The target is a DUF2116 family Zn-ribbon domain-containing protein from Saprospiraceae.

Target sequence: MKGKCKLCNDTFVGRAGKMFCTIKCKNIYHKDLIQKTNFAAIPTDKILHRNRSILFEIMDAGNFKQKKVERKLLDSKKFNWHHYTHVHKNVKGKLLQIIYDYSWMIFSDQEVLIKKVNKITR

Starting binder sequence: MRKLTEKQIYKTASELAEFKEGSGETEVSKDEVLQMLASQYKNEGVEFYADEILELVKEMLAQ

Predicted structure:
Amino acid sequence: MKGKCKLCNDTFVGRAGKMFCTIKCKNIYHKDLIQKTNFAAIPTDKILHRNRSILFEIMDAGNFKQKKVERKLLDSKKFNWHHYTHVHKNVKGKLLQIIYDYSWMIFSDQEVLIKKVNKITR
Amino acid sequence: MRKLTEKQIYKTASELAEFKEGSGETEVSKDEVLQMLASQYKNEGVEFYADEILELVKEMLAQ
């Protein structure tokens, strides 16, 4: 079967679905892909990393595994409520939001429970 | 030693249960209850409520 190399655009003969003429081209292509993705991710990664640092500091550098704080403490540290890595929603519509290894839930009294994420079993 | 009202006991249990439900966890430990109490009431002698709150959370999660 004929293919066109995704990196160098040379025509080559290979099995169906082969995308690169050589392993060298494949490796160069994927390295460039990772670098471009990392560059595009920088603004969002900074926000997520800052959010996690805020939570880590509130949790006394990880000494607390679970802590309830006022929402305004997070606001005063400029926590970004719109950026997280995961969200779970319970049957009542309540959100549990996660940044990497920390989770939080906001309650109606404007308190926030922060917890270090336990090991997830599937 | 600080006395908690029934409302405060129920609120603490409800919030922890709601958190566990949101995380998909079905187990709760006494240590989790103690940490919740410590964060909200510090060292005000409320740890004696921990067993009562733990049983309430277990009941709420079983529903």

All structures and binding effects described here are predictions, and none has been measured.

## Design 1: E15D/G22A/S23A

Q: What does E15D/G22A/S23A do to the starting binder?

A: It is predicted to improve binding and becomes the running best. The start has no reliable placement on the target. Now, from helix 1, Asp15 forms a salt bridge with the target's Lys68 and rests against Phe107, though near the like-charged Glu111. Ala22 touches target Lys94, and Ala23's backbone hydrogen-bonds to His88. Alanine also favors a helix more than glycine or serine does, but no single edit can be credited.

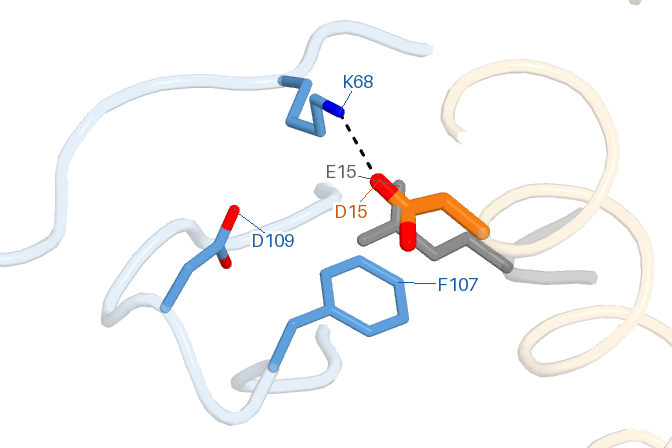
E15D with target Lys68, Phe107 and Asp109; close-ups show old side chains in gray, new ones in orange and target residues in blue. Here and below, any dashes link polar atoms that lie close in one sampled model; some don't hold up in repeat predictions, and the text doesn't count them.

## Design 2: D15L/L16V/E32W

Q: How does the binder fare with D15L/L16V/E32W?

A: It comes out far behind in the prediction, with no dependable pose. Leu16 only grazed target Gln66, but Asp15 and helix 2's Glu32 paired with target Lys68 and Lys115. Neither leucine nor tryptophan can form those salt bridges, which may explain the loss.

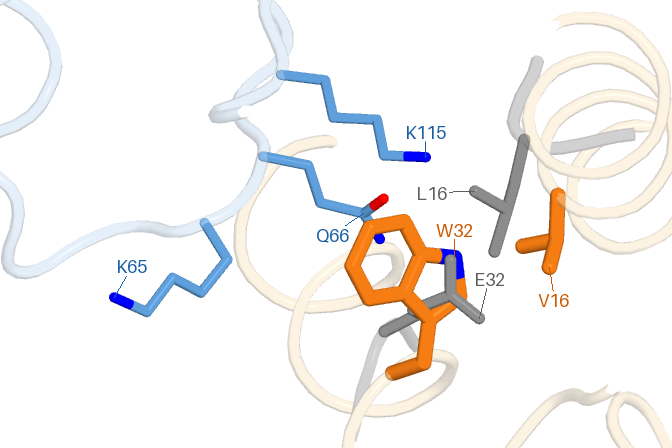
E32W and L16V with target Lys65, Gln66 and Lys115.

## Design 3: K20H/E25A/E32Q

Q: What follows from K20H/E25A/E32Q?

A: Binding is far less likely, by the model, and the placement becomes uncertain. All three binder positions lay near the target's Lys115. Replacing Lys20 should ease repulsion, but losing the charges of loop residue Glu25 and of Glu32, both paired with that lysine, probably costs more.

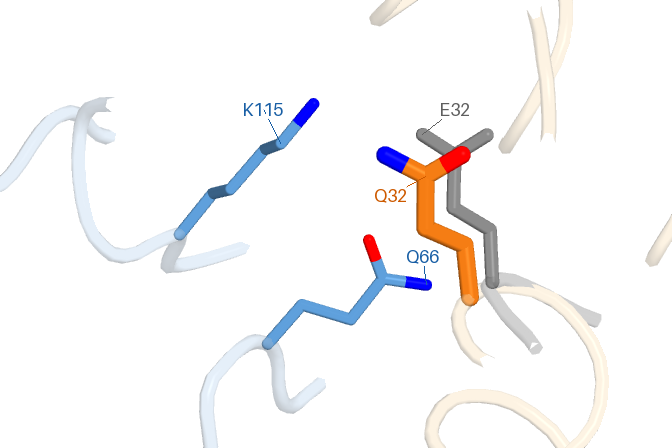
E32Q with target Gln66 and Lys115.

## Design 4: V33L/M36V/S39A

Q: What happens when helix 2 takes V33L/M36V/S39A?

A: The modelled interface deteriorates sharply, leaving no settled pose. Val33 hardly reached the target, whereas Met36 lay against its Lys68 and Leu113, and Ser39 hydrogen-bonded to the Lys68 backbone. Valine may be too short to stand in for methionine, and alanine lacks serine's hydroxyl.

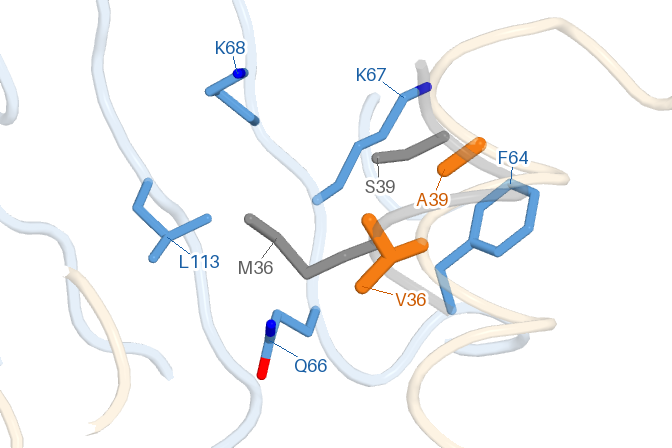
S39A and M36V with target Gln66, Lys67, Lys68 and Leu113.

## Design 5: E21R/E25D

Q: What is the effect of E21R/E25D?

A: The pair is predicted to impair binding. Glu21's backbone hydrogen-bonded to target Asn90, which Arg21 only brushes, and the shorter Asp25 loses the salt bridge to Lys115. The binder's Glu18 also leaves target Met105 and Phe107, and Ala23 loses its bond to His88. Arginine may be unwelcome on this lysine-rich surface.

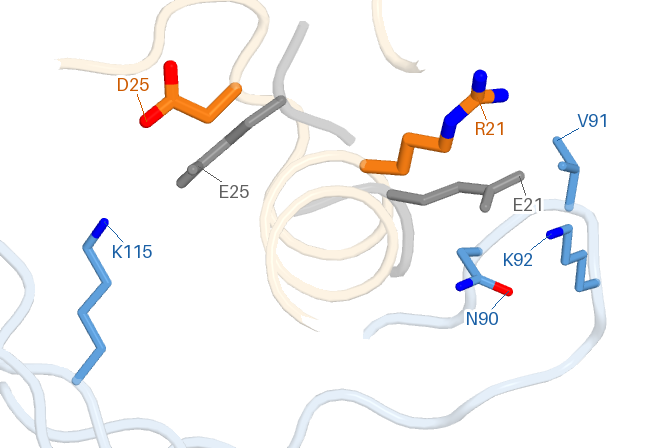
E21R and E25D with target Asn90, Lys92 and Lys115.

## Design 6: K11R/E18T/E21G

Q: Where does K11R/E18T/E21G leave helix 1?

A: The design falls far behind in the prediction and cannot be placed reliably. Arginine keeps the charge with which Lys11 paired with target Asp109. Threonine, however, cannot reproduce Glu18's salt bridge to target Lys94, and glycine at 21 may loosen the helix where it met Asn90.

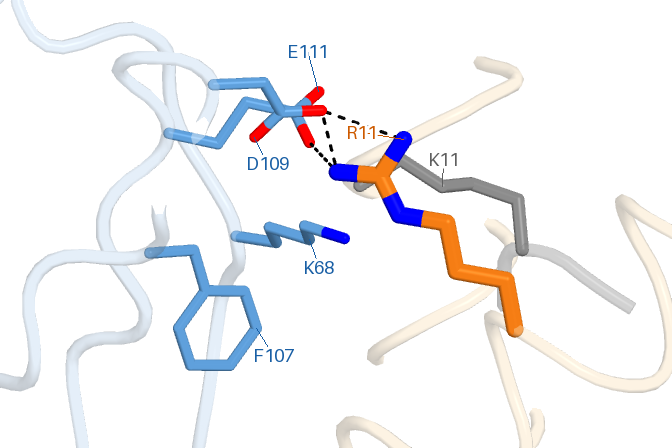
K11R with target Lys68, Asp109 and Glu111.

## Design 7: A22S/G24N/E25Y

Q: How about A22S/G24N/E25Y, where helix 1 runs into the loop?

A: Predicted binding is greatly impaired, and no clear pose emerges. Ala22 leaned on target Lys94, Gly24 skimmed His88 and Asn90, and Glu25 paired with Lys115. Losing that charge or glycine's flexibility could matter, but the contacts do not single out a cause.

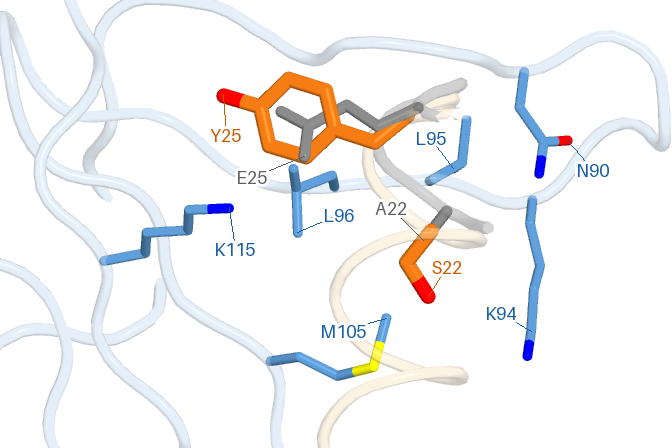
A22S and E25Y, overlaid on the earlier pose, with target Asn90, Lys94, Leu96 and Lys115.

## Design 8: E18D/K20A/E21D

Q: What does the model make of E18D/K20A/E21D?

A: The modelled interface improves, making this the running best. Glu18 bridged to target Lys94 and touched Met105 and Phe107; Asp18 instead pairs with both Lys92 and Lys94, and its backbone bonds to Asn90. Asp21 trades a backbone bond to target Asn90 for packing there and a hydrogen bond to the Val91 backbone. Ala20 removes a positive charge beside target Lys115, while Ala23 loses its bond to His88. Shorter acids and less repulsion plausibly share the gain.

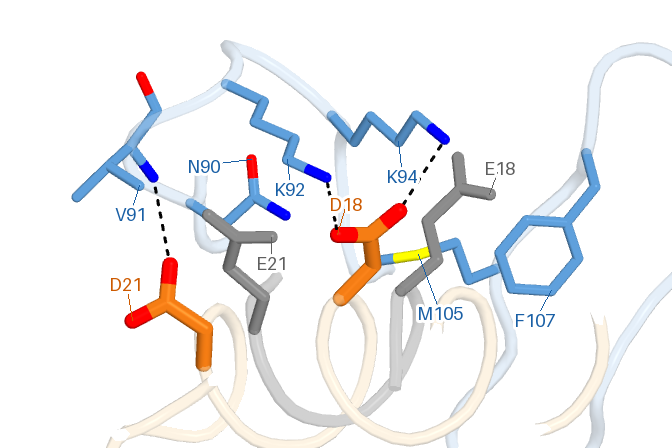
E18D and E21D with target Asn90, Val91, Lys92 and Lys94.

## Design 9: D15E/D21Q/E32M

Q: What comes of adding D15E/D21Q/E32M?

A: By the model, the binder is much less likely to bind, and its pose is unresolved. Glu15 keeps its charge but may be too long to sit as Asp15 did by target Lys68 and Phe107. Gln21 lengthens the side chain that bonded to target Val91, and Met32 cannot form a salt bridge with Lys115.

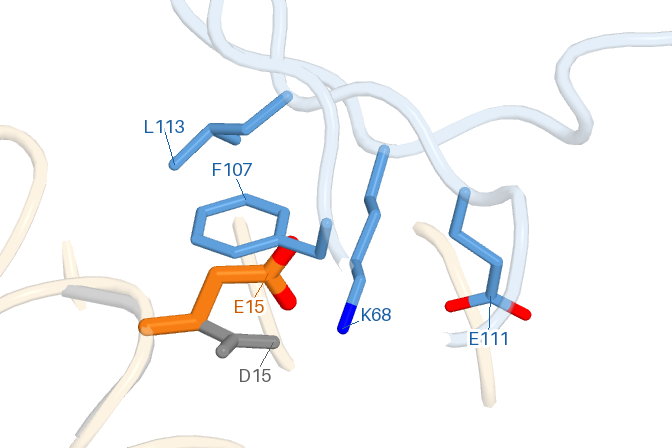
D15E, overlaid on the earlier pose, with target Lys68, Phe107 and Glu111.

## Design 10: D21T/A22Y/M36Q

Q: How does D21T/A22Y/M36Q compare with the running best?

A: It trails badly in the prediction, without a trustworthy placement. Ala22 nestled against target Asn90 and Leu96, where tyrosine may not fit. Thr21 replaces the acid that bonded to target Val91, and Gln36 brings a polar group where methionine met the greasy Leu113.

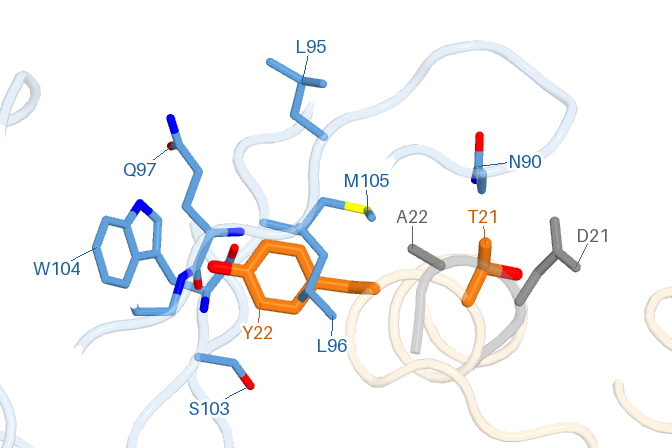
A22Y and D21T, overlaid on the earlier pose, with target Asn90, Leu96 and Met105.

## Design 11: D15L/A23L

Q: What do the leucines of D15L/A23L do?

A: They are predicted to impair binding severely, and the model finds no firm pose. Leu15 could in principle lie against target Phe107, but it forfeits aspartate's salt bridge to Lys68. Ala23 only grazed target Leu96, so the effect of added bulk there is unclear.

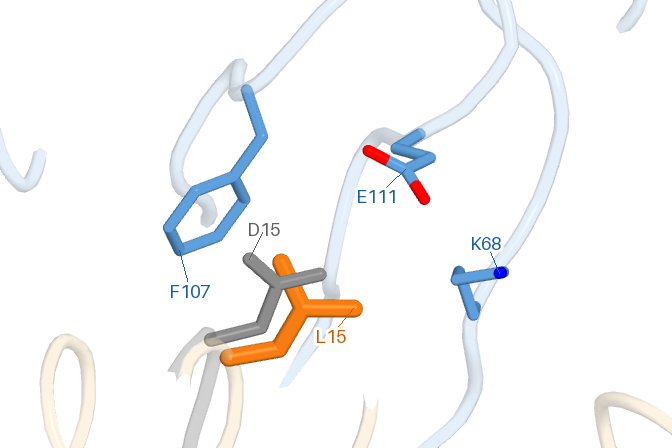
D15L with target Lys68, Phe107 and Glu111.

## Design 12: D18E/F19L/M36L

Q: What results from the conservative edits D18E/F19L/M36L?

A: The modelled interface deteriorates greatly and loses its defined placement. The binder's Phe19 spread across target Leu96, Ser103, Trp104, Met105, Leu113 and Lys115, a patch leucine may cover poorly. Branched Leu36 may also fit Lys68 and Leu113 less well than flexible methionine. Glu18 was compatible with a pose earlier, so it is a weaker suspect.

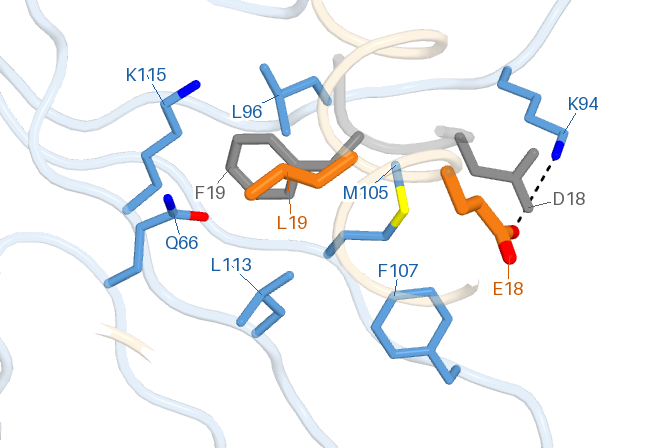
F19L and D18E with target Lys94, Leu96, Met105 and Leu113.

## Design 13: D15V/A22Y

Q: What does D15V/A22Y bring?

A: Binding becomes far less likely in the model, with no convincing pose. Valine removes Asp15's pairing with target Lys68 and suits a helix poorly, while tyrosine may crowd Asn90 and Leu96, which Ala22 touched. Both designs with Tyr22 fare this way, though neither isolates it.

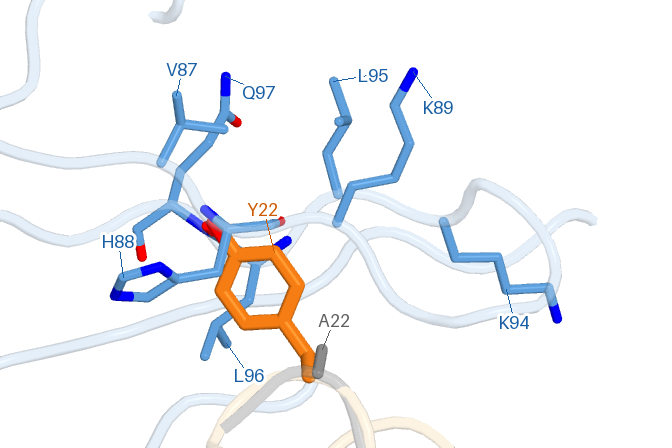
A22Y, overlaid on the earlier pose, with target His88, Lys94 and Leu96.

## Design 14: D15N/F19A/M36F

Q: How does the interface respond to D15N/F19A/M36F?

A: The design comes out behind in the prediction, in a shifted pose. Ala19 retains only target Lys115 from phenylalanine's broad patch, and Lys11 loses its salt bridge to Asp109. Asn15 gives up target Lys68 but hydrogen-bonds to Lys94 and the Phe107 backbone, while Phe36 adds Phe107 to methionine's contacts. These new contacts may partly compensate, so a pose can survive without Phe19.

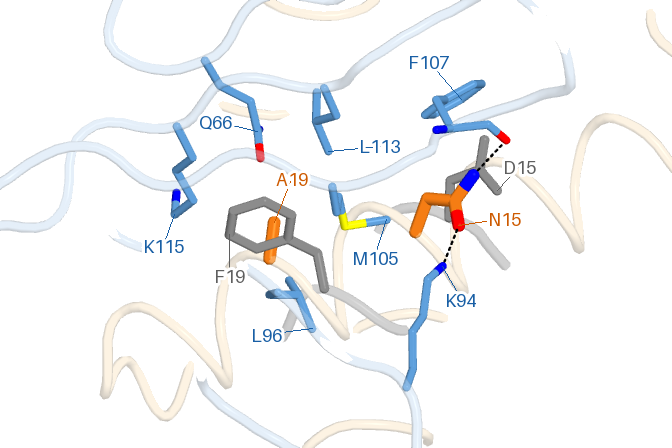
F19A and D15N with target Lys94, Leu96, Met105 and Phe107.

## Design 15: D15F/F19T/D21L

Q: What happens with D15F/F19T/D21L?

A: A large loss of binding is predicted, and the placement is left in doubt. Phe15 and Leu21 cannot make the aspartates' polar links to target Lys68 and Val91. Small, polar Thr19 probably leaves much of the surface around target Leu96, Met105 and Leu113 uncovered.

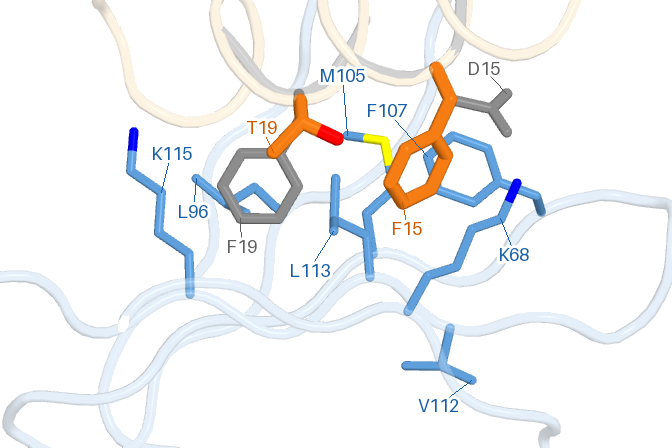
F19T and D15F, overlaid on the earlier pose, with target Lys68, Met105, Phe107 and Leu113.

## Design 16: D18N/Q35N

Q: What effect do the asparagines of D18N/Q35N have?

A: Predicted binding is about unchanged, and the running best stays. Asn18 loses the salt bridges to target Lys92 and Lys94, but the binder's Asp21 takes over Lys92 and Ala23 regains its bond to His88. In helix 2, Asn35 touches target Lys65, whereas Gln35 bonded to the Gln66 backbone. The charge at 18 seems dispensable here, perhaps because a neighboring acid steps in.

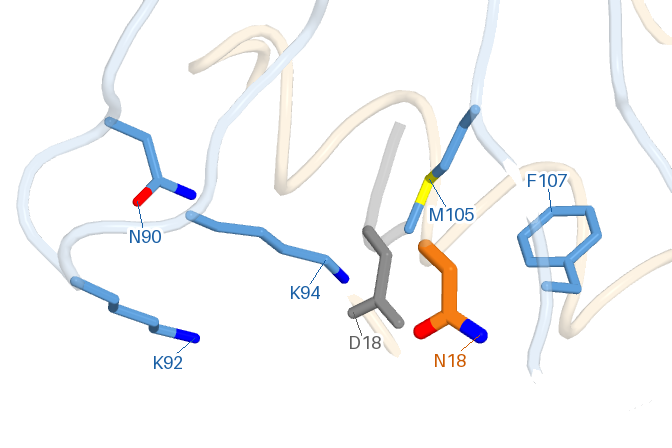
D18N with target Asn90, Lys92 and Lys94.

## Design 17: L16Q/D21T/E32S

Q: How does L16Q/D21T/E32S turn out?

A: It lands far behind in the prediction, lacking a stable placement. Ser32 cannot replace glutamate's salt bridge to target Lys115, and Thr21 may not reproduce aspartate's bond to Val91. Leu16 scarcely met target Gln66, so contacts say little about that edit.

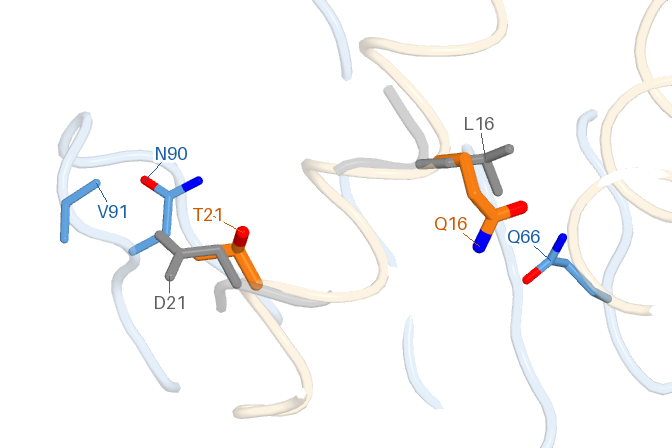
D21T and L16Q, overlaid on the earlier pose, with target Gln66, Asn90 and Val91.

## Design 18: S39D/F48G

Q: What does S39D/F48G do, in helices 2 and 3?

A: It is predicted to improve binding greatly and becomes the running best. Asp39 keeps serine's packing against target Lys67 and hydrogen bond to the Lys68 backbone, adding a salt bridge to Lys67 and packing against Lys68. Glu32 and Gln35 settle against target Gln66, and Gln35 also against Phe64, although Gln35's hydrogen bond and Glu25's salt bridge disappear. Position 48 has no lasting target contact before or after. An acid beside two lysines is the likelier explanation, but an indirect effect of Gly48 remains possible.

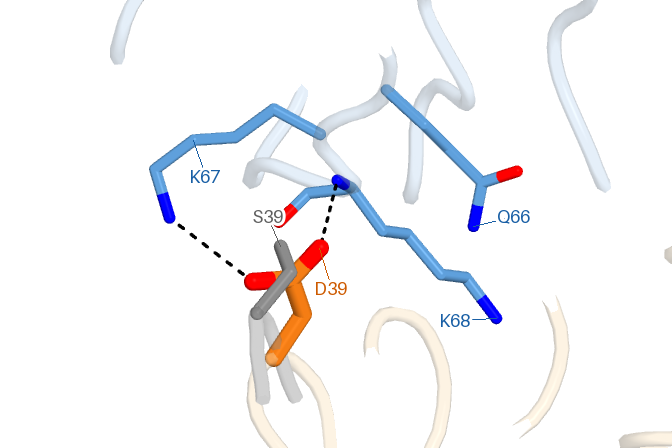
S39D with target Gln66, Lys67 and Lys68.

## Design 19: R2K/E32D/V46I

Q: What difference does R2K/E32D/V46I make?

A: The modelled interface deteriorates. Loop positions 2 and 46 stay clear of the target. Asp32 keeps the backbone bond to target Gln66 and the salt bridge to Lys115, but loses glutamate's packing against Gln66. In helix 1, Asp18 cedes target Asn90 and Lys92 to Asp21. The shorter acid at 32 may fit less snugly, though it is not tested alone.

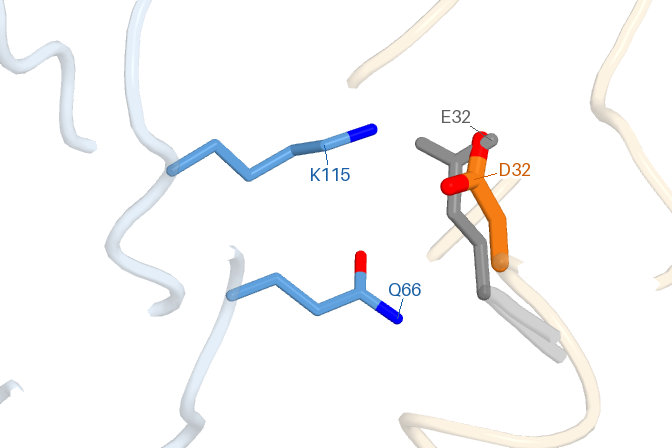
E32D with target Gln66 and Lys115.

## What the predictions favor

The overall best is Design 18, which carries E15D/E18D/K20A/E21D/G22A/S23A/S39D/F48G and is predicted to bind far better than the start.

Final binder sequence: MRKLTEKQIYKTASDLADFADAAGETEVSKDEVLQMLADQYKNEGVEGYADEILELVKEMLAQ

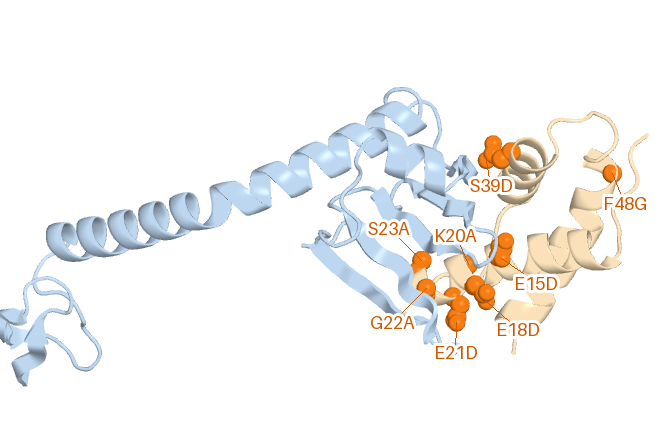
The final complex, with the target in pale blue, the binder in pale orange and side chains that differ from the start as orange spheres.

The predictions favor a hydrophobic center ringed by acids that meet the target's lysines. At the center, the binder's aromatic Phe19 covers the strands around target Leu96, Met105 and Leu113, while flexible Met36 lies against Lys68 and Leu113. Small Ala22 fits beside target Asn90 and Leu96.

Around them, short acids are favored at binder position 15 for target Lys68, at 18 for Lys92 and Lys94, at 21 for the Val91 backbone and at 39 for Lys67, although asparagine is tolerated at 18. The longer Glu32 reaches target Lys115 while packing against Gln66. The binder's Lys11 pairs with target Asp109, and its Gln35 and Gln40 add contacts with Phe64, Gln66 and Lys68.

The predictions disfavor hydrophobic residues at 15, smaller ones at 19, tyrosine at 22, loss of the acid at 32 and positive charge at 20 or 21. Because every design combines edits, these preferences remain inferences.